Client: A phenylalanine on a loop of the outer membrane lipoprotein Blc has side chains from two helices of my three-helix minibinder gathered around it. What does the site as a whole want from a binder?

The target, Blc, is: MRRSSMLLLLTLAVHGSAGASDSRAALPRADTVDVPRFMGDWYVIAHIPTRPERSAYDAVESYALRPDGRIQTTFTFRKGSFQAPLKSMHPIGQVAKEGNGALWRMQFFWPFKAEYVIAWRDAAYTQTIVARSKRDYVWYMARTPQVSDADYQQAVERIAAMGYDVTQLRRVPQSAR

The starting binder is: MNIYEMMMTVDAMMEQLGALGTEEGREAAAALKRLFVDLMRHADANGDDQGFTPAQRREFQRLLRQYDAAVELARRR

In silico complex, binder last:
Amino acid sequence: MRRSSMLLLLTLAVHGSAGASDSRAALPRADTVDVPRFMGDWYVIAHIPTRPERSAYDAVESYALRPDGRIQTTFTFRKGSFQAPLKSMHPIGQVAKEGNGALWRMQFFWPFKAEYVIAWRDAAYTQTIVARSKRDYVWYMARTPQVSDADYQQAVERIAAMGYDVTQLRRVPQSAR
Amino acid sequence: MNIYEMMMTVDAMMEQLGALGTEEGREAAAALKRLFVDLMRHADANGDDQGFTPAQRREFQRLLRQYDAAVELARRR
Repeated sequence: MRRSSMLLLLTLAVHGSAGASDSRAALPRADTVDVPRFMGDWYVIAHIPTRPERSAYDAVESYALRPDGRIQTTFTFRKGSFQAPLKSMHPIGQVAKEGNGALWRMQFFWPFKAEYVIAWRDAAYTQTIVARSKRDYVWYMARTPQVSDADYQQAVERIAAMGYDVTQLRRVPQSAR
Repeated sequence: MNIYEMMMTVDAMMEQLGALGTEEGREAAAALKRLFVDLMRHADANGDDQGFTPAQRREFQRLLRQYDAAVELARRR
């Protein structure tokens, strides 16, 4: 039997890890997330970005439920300007058994998965903060491409309370109105 | 798989190897971190749409094998 075949099987077995990955204070999670209600398009209003997203314009994260219960995601953005060509990533999301819909794993290349936590969402599912236990990246997202200044300030305060350095938070330019 | 998906993949592999709690996992994760830095440097210098070099692709394939070995060893414990 080839080592590559055994690697793939073992990798699937190892992907059971969930929740906080270190001794740091636990990242807050939304009490529950109704996954069907969370589907659809989310404009990224602000983020502490991954390297690919550092200069993102028009960033949108789109989610659709698949028949197998996984989440087809499409992350799109333009690099550096509104005139740049659209770039995309198409990870597959998996909702963990624990976390009441708030704990996801995102797979950019099978079989490797990255932690994504829905740390907060409003009652109406119009705004959300997606975060990570390491406090390396965070996304404040909304159903609309713009939010009020009051909503924005509240989101910054929530992100700070989660233990992020909010001086690293970047507002994402959005051309849609 | 584009360079952005590769960067995200390498980052996820490092997380999973760290969770093993073994020396072999830490060694593999350190090698992946070096590849991640190399990929970032390459994208910064050449633009994000350039893709991988043959050397980067070979190193990723080698690190997949090292990852497999680390996971297999941890499973036997």

Consultant: That is the target's Phe112, which forms a nonpolar patch with Phe108 and Phe109. The site also includes basic residues such as Arg51, Arg54, Lys79 and Lys87. All the structures and binding outcomes here come from computation, and none from measurement.

Client: The first variant combines M40E, D48Y and D68M. The binder's Met40 rests against target Arg51, its Asp48 pairs with target Lys79, and its Asp68 has no lasting contact. What happens?

Consultant: Predicted binding is reduced, so the starting design remains the current lead. No reliable bound arrangement emerges, and the three mutations cannot be judged separately.

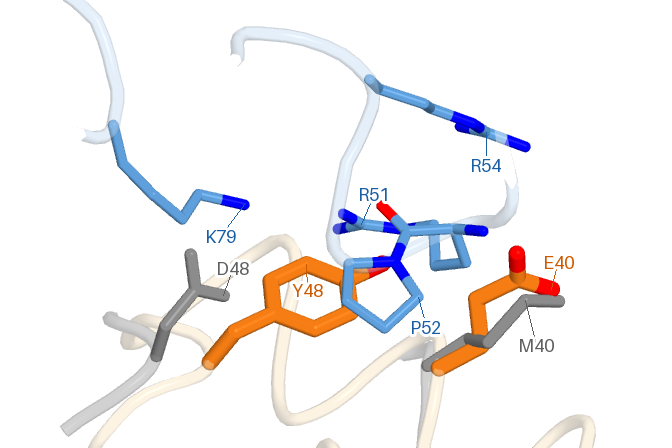
D48Y and M40E near target Arg51, Arg54 and Lys79, with old side chains gray, new ones orange and target residues blue. The close-ups each come from a single predicted structure, whose polar contacts are dashed; the description keeps to bonds found in a majority of the models.

Client: What about E5L, M40Y and Y67M? Binder Glu5 touches target Met89 and Phe108 and hydrogen-bonds to the His90 backbone. Met40 meets target Arg51, and Tyr67 meets target Phe112.

Consultant: Together they reduce predicted binding. The binder's placement becomes uncertain, leaving no new contacts to interpret.

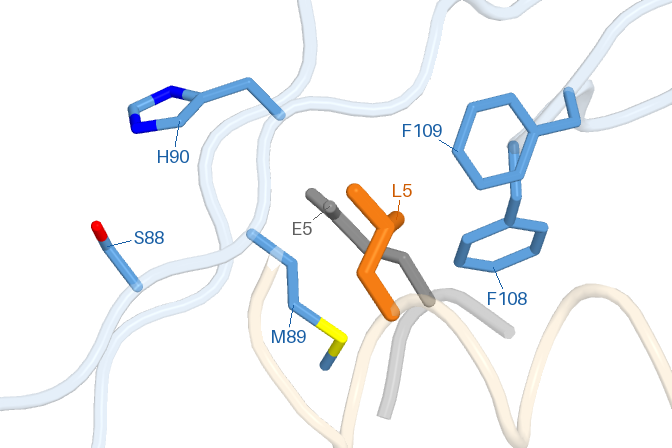
E5L beside target Met89, His90 and Phe108.

Client: And E5L alone, replacing that same helix 1 glutamate beside target Met89, His90 and Phe108?

Consultant: Predicted binding is reduced, again without a dependable pose. Leucine's side chain cannot hydrogen-bond to the target backbone, and its branched shape may fit too poorly to compensate.

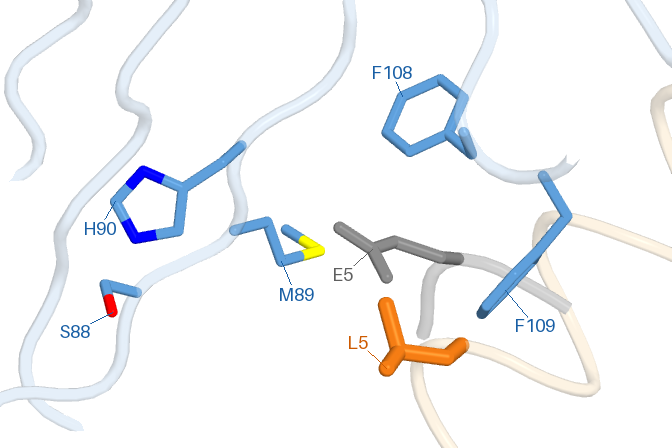
E5L with target Ser88, Met89, His90, Phe108 and Phe109.

Client: Binder Tyr4 sits among target Pro52, Phe77, Lys87 and Met89. How does Y4W fare?

Consultant: It reduces predicted binding, and the binder cannot be placed with confidence. Tryptophan is still aromatic, but its double ring may be too bulky for this pocket.

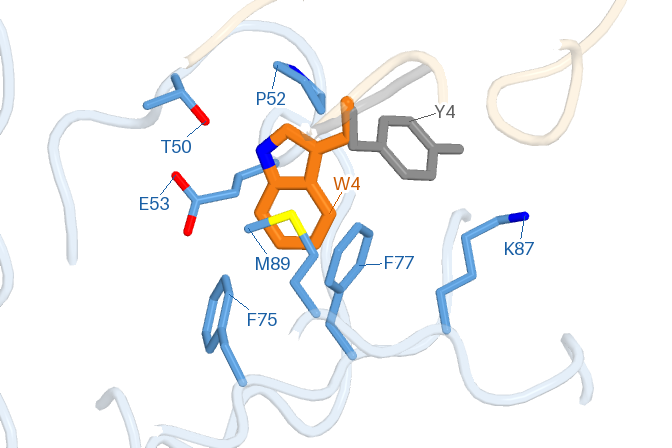
Y4W among target Pro52, Phe77, Lys87 and Met89.

Client: What does Y4E do in the pocket that tyrosine fills?

Consultant: Here too predicted binding is reduced, with no trustworthy pose. Despite the target lysines nearby, a charge probably cannot substitute for the ring's broad nonpolar surface.

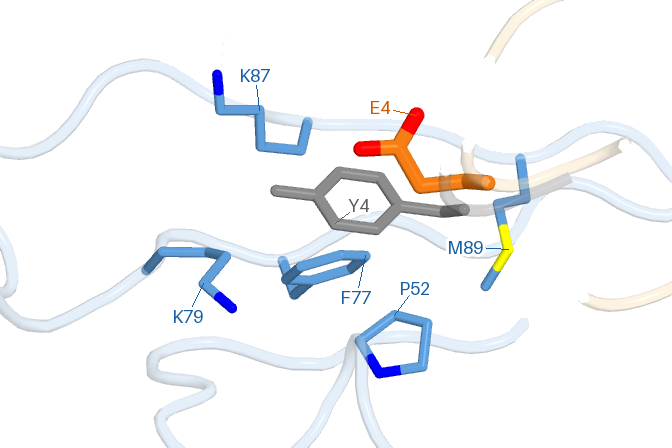
Y4E near target Phe77, Lys79, Lys87 and Met89.

Client: M40D changes the helix 2 methionine lying against target Arg51. What is the result?

Consultant: Predicted binding is greatly improved, and this variant becomes the current lead. Asp40 still touches target Arg51 and forms salt bridges with both it and Arg54, while binder Asp44 also gains a bridge to Arg54. A short acidic side chain appears well matched to these two arginines.

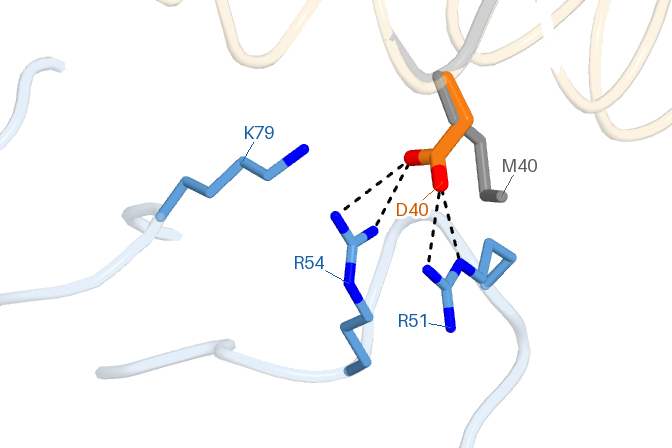
M40D beside target Arg51, Arg54 and Lys79.

Client: From there, consider Y4Q, A12K and F60D. Binder Tyr4 occupies its pocket, Ala12 grazes target Phe112 and Lys113, and Phe60 in helix 3 leans on target Phe109.

Consultant: Predicted binding is greatly reduced, and no clear docking position remains. Putting polar groups against three largely nonpolar surfaces is a plausible cause, though each mutation's share is unknown.

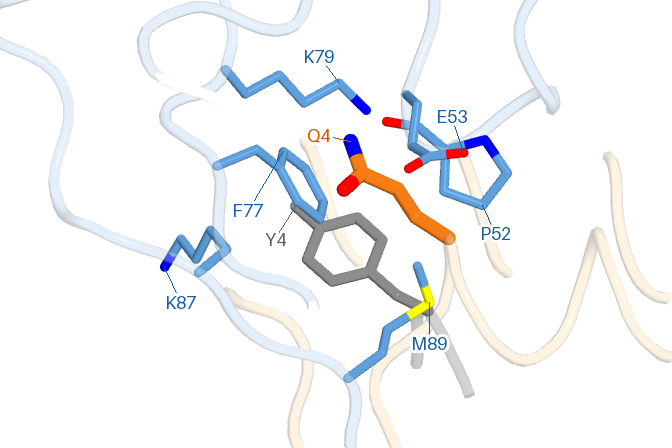
Y4Q among target Pro52, Phe77, Lys87 and Met89.

Client: How about M7I, D48F and V71A? In the current lead, Met7 touches target Arg51 and Pro52, Asp48 touches target Lys87, and Val71 touches target Met6.

Consultant: The set greatly reduces predicted binding. The binder shifts: Ile7 keeps only target Pro52, Ala71 loses steady contact, and Phe48 lies against target Lys79 and Lys87. The lost packing may outweigh whatever the new ring adds.

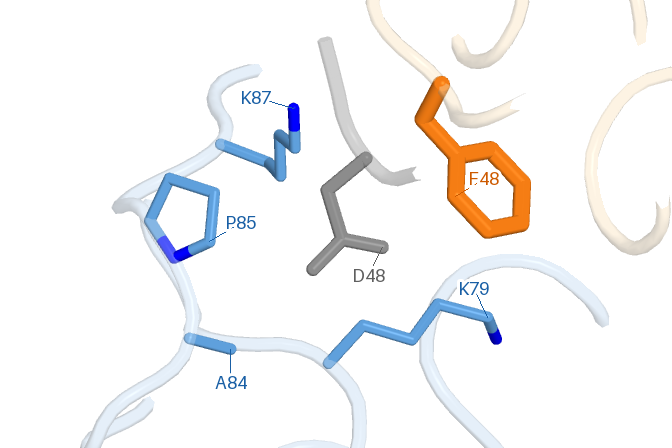
D48F near target Lys79, Pro85 and Lys87.

Client: Y67V shrinks the helix 3 tyrosine resting on target Phe112. Does that matter?

Consultant: Predicted binding is essentially unchanged, and the current lead keeps tyrosine. Valine only brushes Phe112, and binder Gln16 loses its hydrogen bond to the target's Lys113 backbone. Neither contact seems critical, perhaps because other binder residues also cover Phe112.

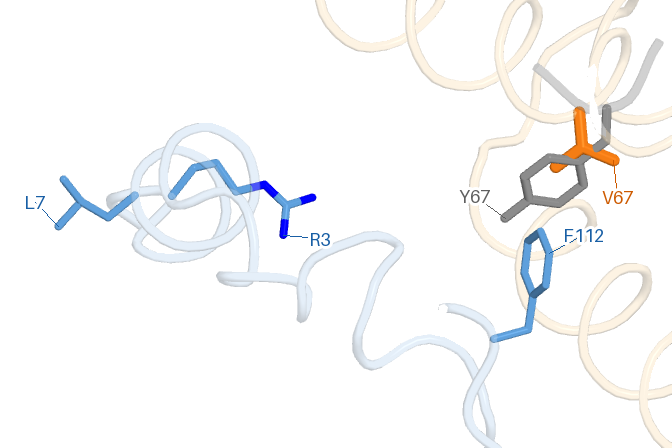
Y67V with target Arg3, Leu7 and Phe112.

Client: And D44K? That helix 2 aspartate forms salt bridges with target Arg54 and Lys79.

Consultant: Predicted binding is sharply reduced. Lys44 finds no stable partner, and binder Met7 loses target Arg51, although Tyr4 gains contact with target Lys79. The likely cost is trading two salt bridges for a positive charge beside a positive patch.

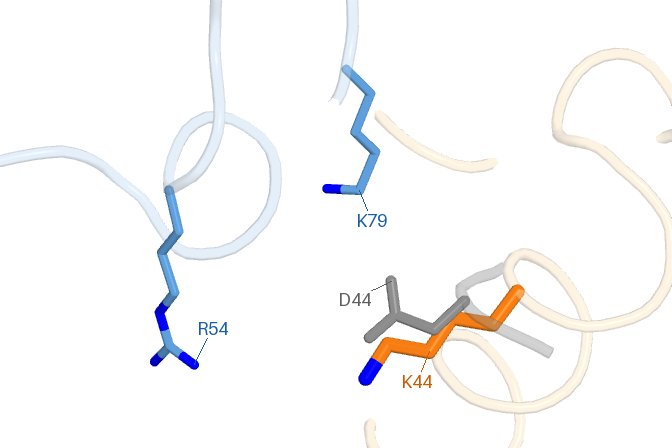
D44K beside target Arg54 and Lys79.

Client: What about G47P, in the loop after helix 2, where the glycine has no regular contact with the target?

Consultant: This improves predicted binding, so Pro47 joins the current lead. The pose shifts, and the proline's backbone hydrogen-bonds to target Lys87. Binder Gln50 replaces Asp48 against that lysine, Tyr4 reaches target Lys79, and Glu15 pairs with target Lys134. Proline may stiffen the loop in a shape that suits the target's strand.

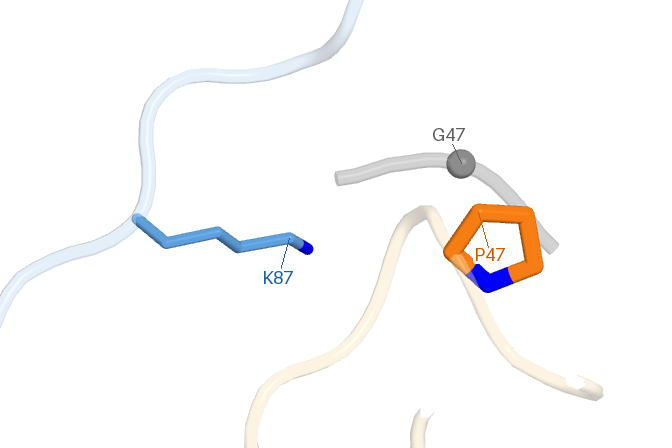
G47P next to target Lys87.

Client: Now take A12I, F36L and V37D. In helix 1, Ala12 hardly reaches target Phe112 and Lys113. In helix 2, Phe36 contacts target Arg51, while Val37 has no steady partner.

Consultant: Predicted binding is improved, and all three carry into the current lead. Ile12 nestles against target Phe112 and Ala114, Leu36 still meets target Arg51, and Asp37 forms a salt bridge with it. Elsewhere, binder Asp11 gains target Tyr137, Glu15 loses its bridge to target Lys134, and binder Lys33 comes near the like-charged Arg51. Fuller packing and the added acid could both help, but neither is tested alone.

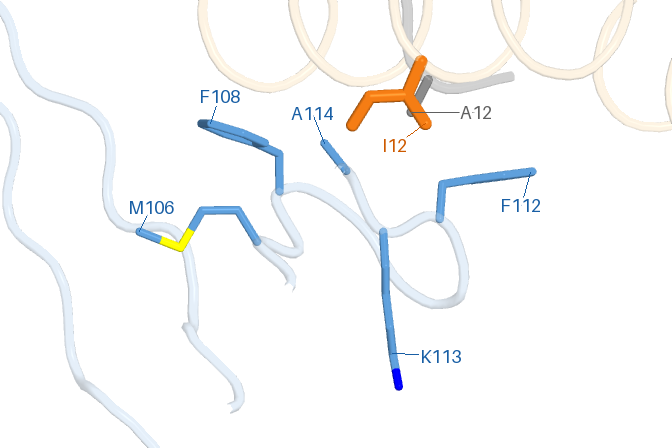
A12I among target Phe108, Phe112, Lys113 and Ala114.

Client: How does E5M compare? Binder Glu5 still touches target Met89 and Phe108 and bonds to the His90 backbone.

Consultant: It leaves predicted binding about unchanged, so Glu5 stays. Methionine gives up the hydrogen bond but lies along target Met89, His90, Pro91 and Phe108. Its flexible, unbranched chain may recover through packing what leucine cannot.

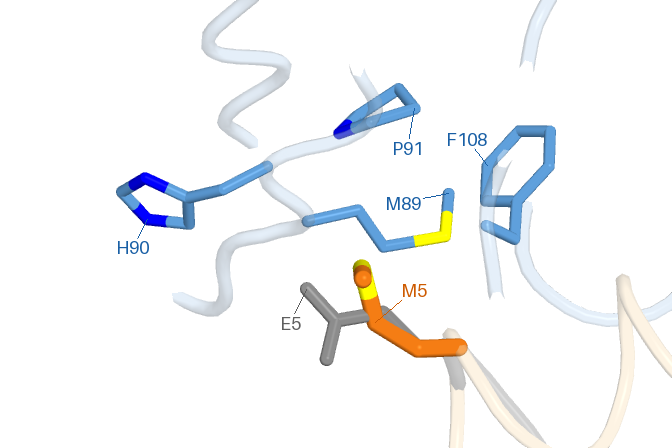
E5M with target Met89, His90, Pro91 and Phe108.

Client: Binder Asp49, in the loop, hydrogen-bonds through its backbone to target Lys87. What follows from D49T?

Consultant: Predicted binding is effectively unchanged, and the mutation is not kept. Threonine makes the same bond, which probably depends little on the side chain. Binder Asp11 loses target Tyr137 at no evident cost.

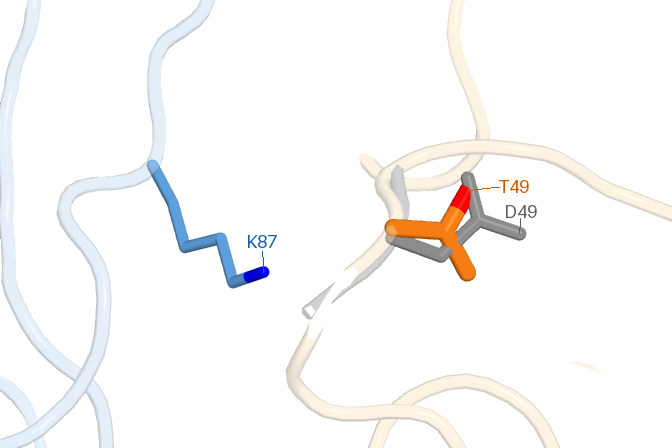
D49T next to target Lys87.

Client: What of E5I, L36Y and D37N? Binder Glu5 contacts target Met89, His90 and Phe108, while Leu36 touches target Arg51 and Asp37 pairs with its charge.

Consultant: With these, predicted binding is reduced. Ile5 keeps the packing without the backbone bond, Tyr36 still meets Arg51, and Asn37 offers it a hydrogen bond in place of a salt bridge. Binder Asp11 also leaves target Tyr137. Weaker polar contacts may be responsible, but no single mutation can be blamed.

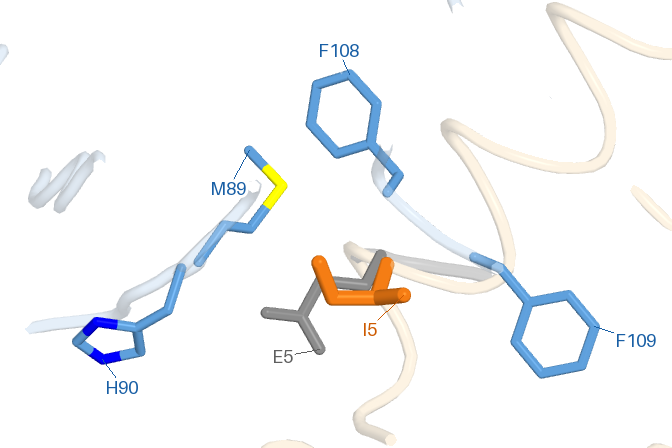
E5I beside target Met89, His90 and Phe108.

Client: And Q50M, Y67F and A69R? Binder Gln50 touches target Lys87 and bonds to the Ser88 backbone, Tyr67 rests on target Phe112, and Ala69 has no consistent contact.

Consultant: Predicted binding is roughly unchanged, and the current lead stands. Met50 keeps the packing but not the bond, Phe67 stays on target Phe112, and Arg69 finds no partner. Binder Glu5 also loses target Phe108. These losses seem either minor or offset.

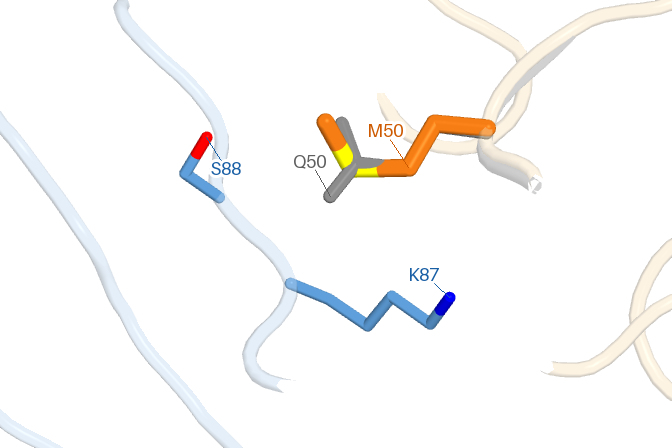
Q50M near target Lys87 and Ser88.

Client: What does Y67F do by itself, where the tyrosine meets target Phe112?

Consultant: Predicted binding is again about unchanged, so Tyr67 remains. Phenylalanine preserves the contact, suggesting that the hydroxyl adds little.

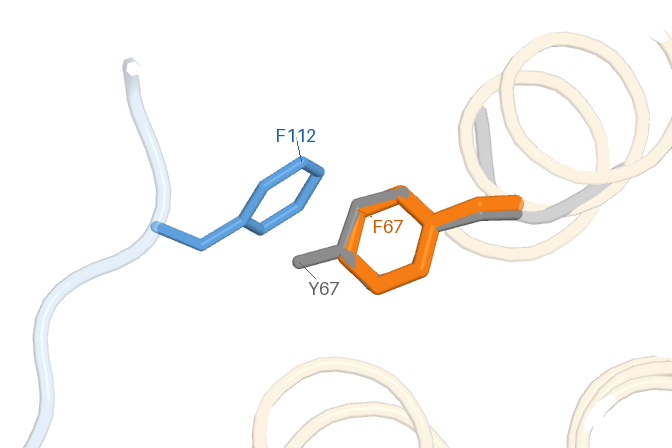
Y67F beside target Phe112.

Client: How do M1L, M7Y and D40W fare? Binder Met1 touches target Phe109, Met7 touches target Arg51 and Pro52, and Asp40 bridges target Arg51 and Arg54.

Consultant: They greatly reduce predicted binding. Leu1 and Tyr7 keep the same partners, while Trp40 lies against target Arg51, Pro52 and Lys79 with no salt bridges. Binder Leu36 and Lys33 part from Arg51, and Asp11 from target Tyr137, though Glu15 regains target Lys134. Losing the acid at position 40 is a likely cause, but the other mutations may contribute.

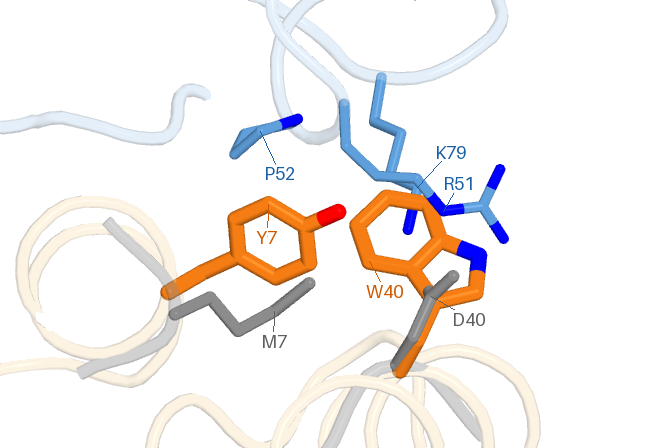
D40W and M7Y near target Arg51, Pro52 and Lys79.

Client: Which design comes out best overall?

Consultant: The one carrying M40D, G47P, A12I, F36L and V37D. Its predicted binding is greatly improved over the start, and its interface is modelled with confidence.

Its sequence is: MNIYEMMMTVDIMMEQLGALGTEEGREAAAALKRLLDDLDRHADANPDDQGFTPAQRREFQRLLRQYDAAVELARRR

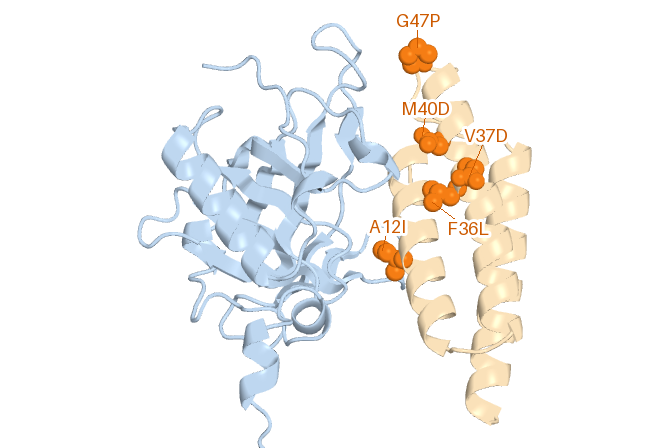
The whole final complex, with the target pale blue, the binder pale orange and side chains that differ from the start as orange spheres.

Client: So what does this target want from a binder?

Consultant: The predictions most clearly favor acids along helix 2, facing target Arg51, Arg54 and Lys79. Single mutations support aspartate at binder positions 40 and 44, whereas Asp37 has support only in combination. They also favor proline at 47, where the binder's loop presents its backbone to target Lys87.

On helix 1, they favor tyrosine at 4, in the pocket by target Phe77 and Met89, and an unbranched glutamate or methionine at 5. Isoleucine at 12 against target Phe112 and leucine at 36 against target Arg51 belong to a favorable set, though their individual worth is unknown. Binder positions 49 and 67 tolerate the replacements tried, as do 50 and 69 within a combined variant.

The predictions argue against lysine at 44, tryptophan or glutamate at 4, and leucine at 5. Less directly, they discourage replacing the aspartate at 40 with a bulky ring or putting charges against the target's phenylalanine patch.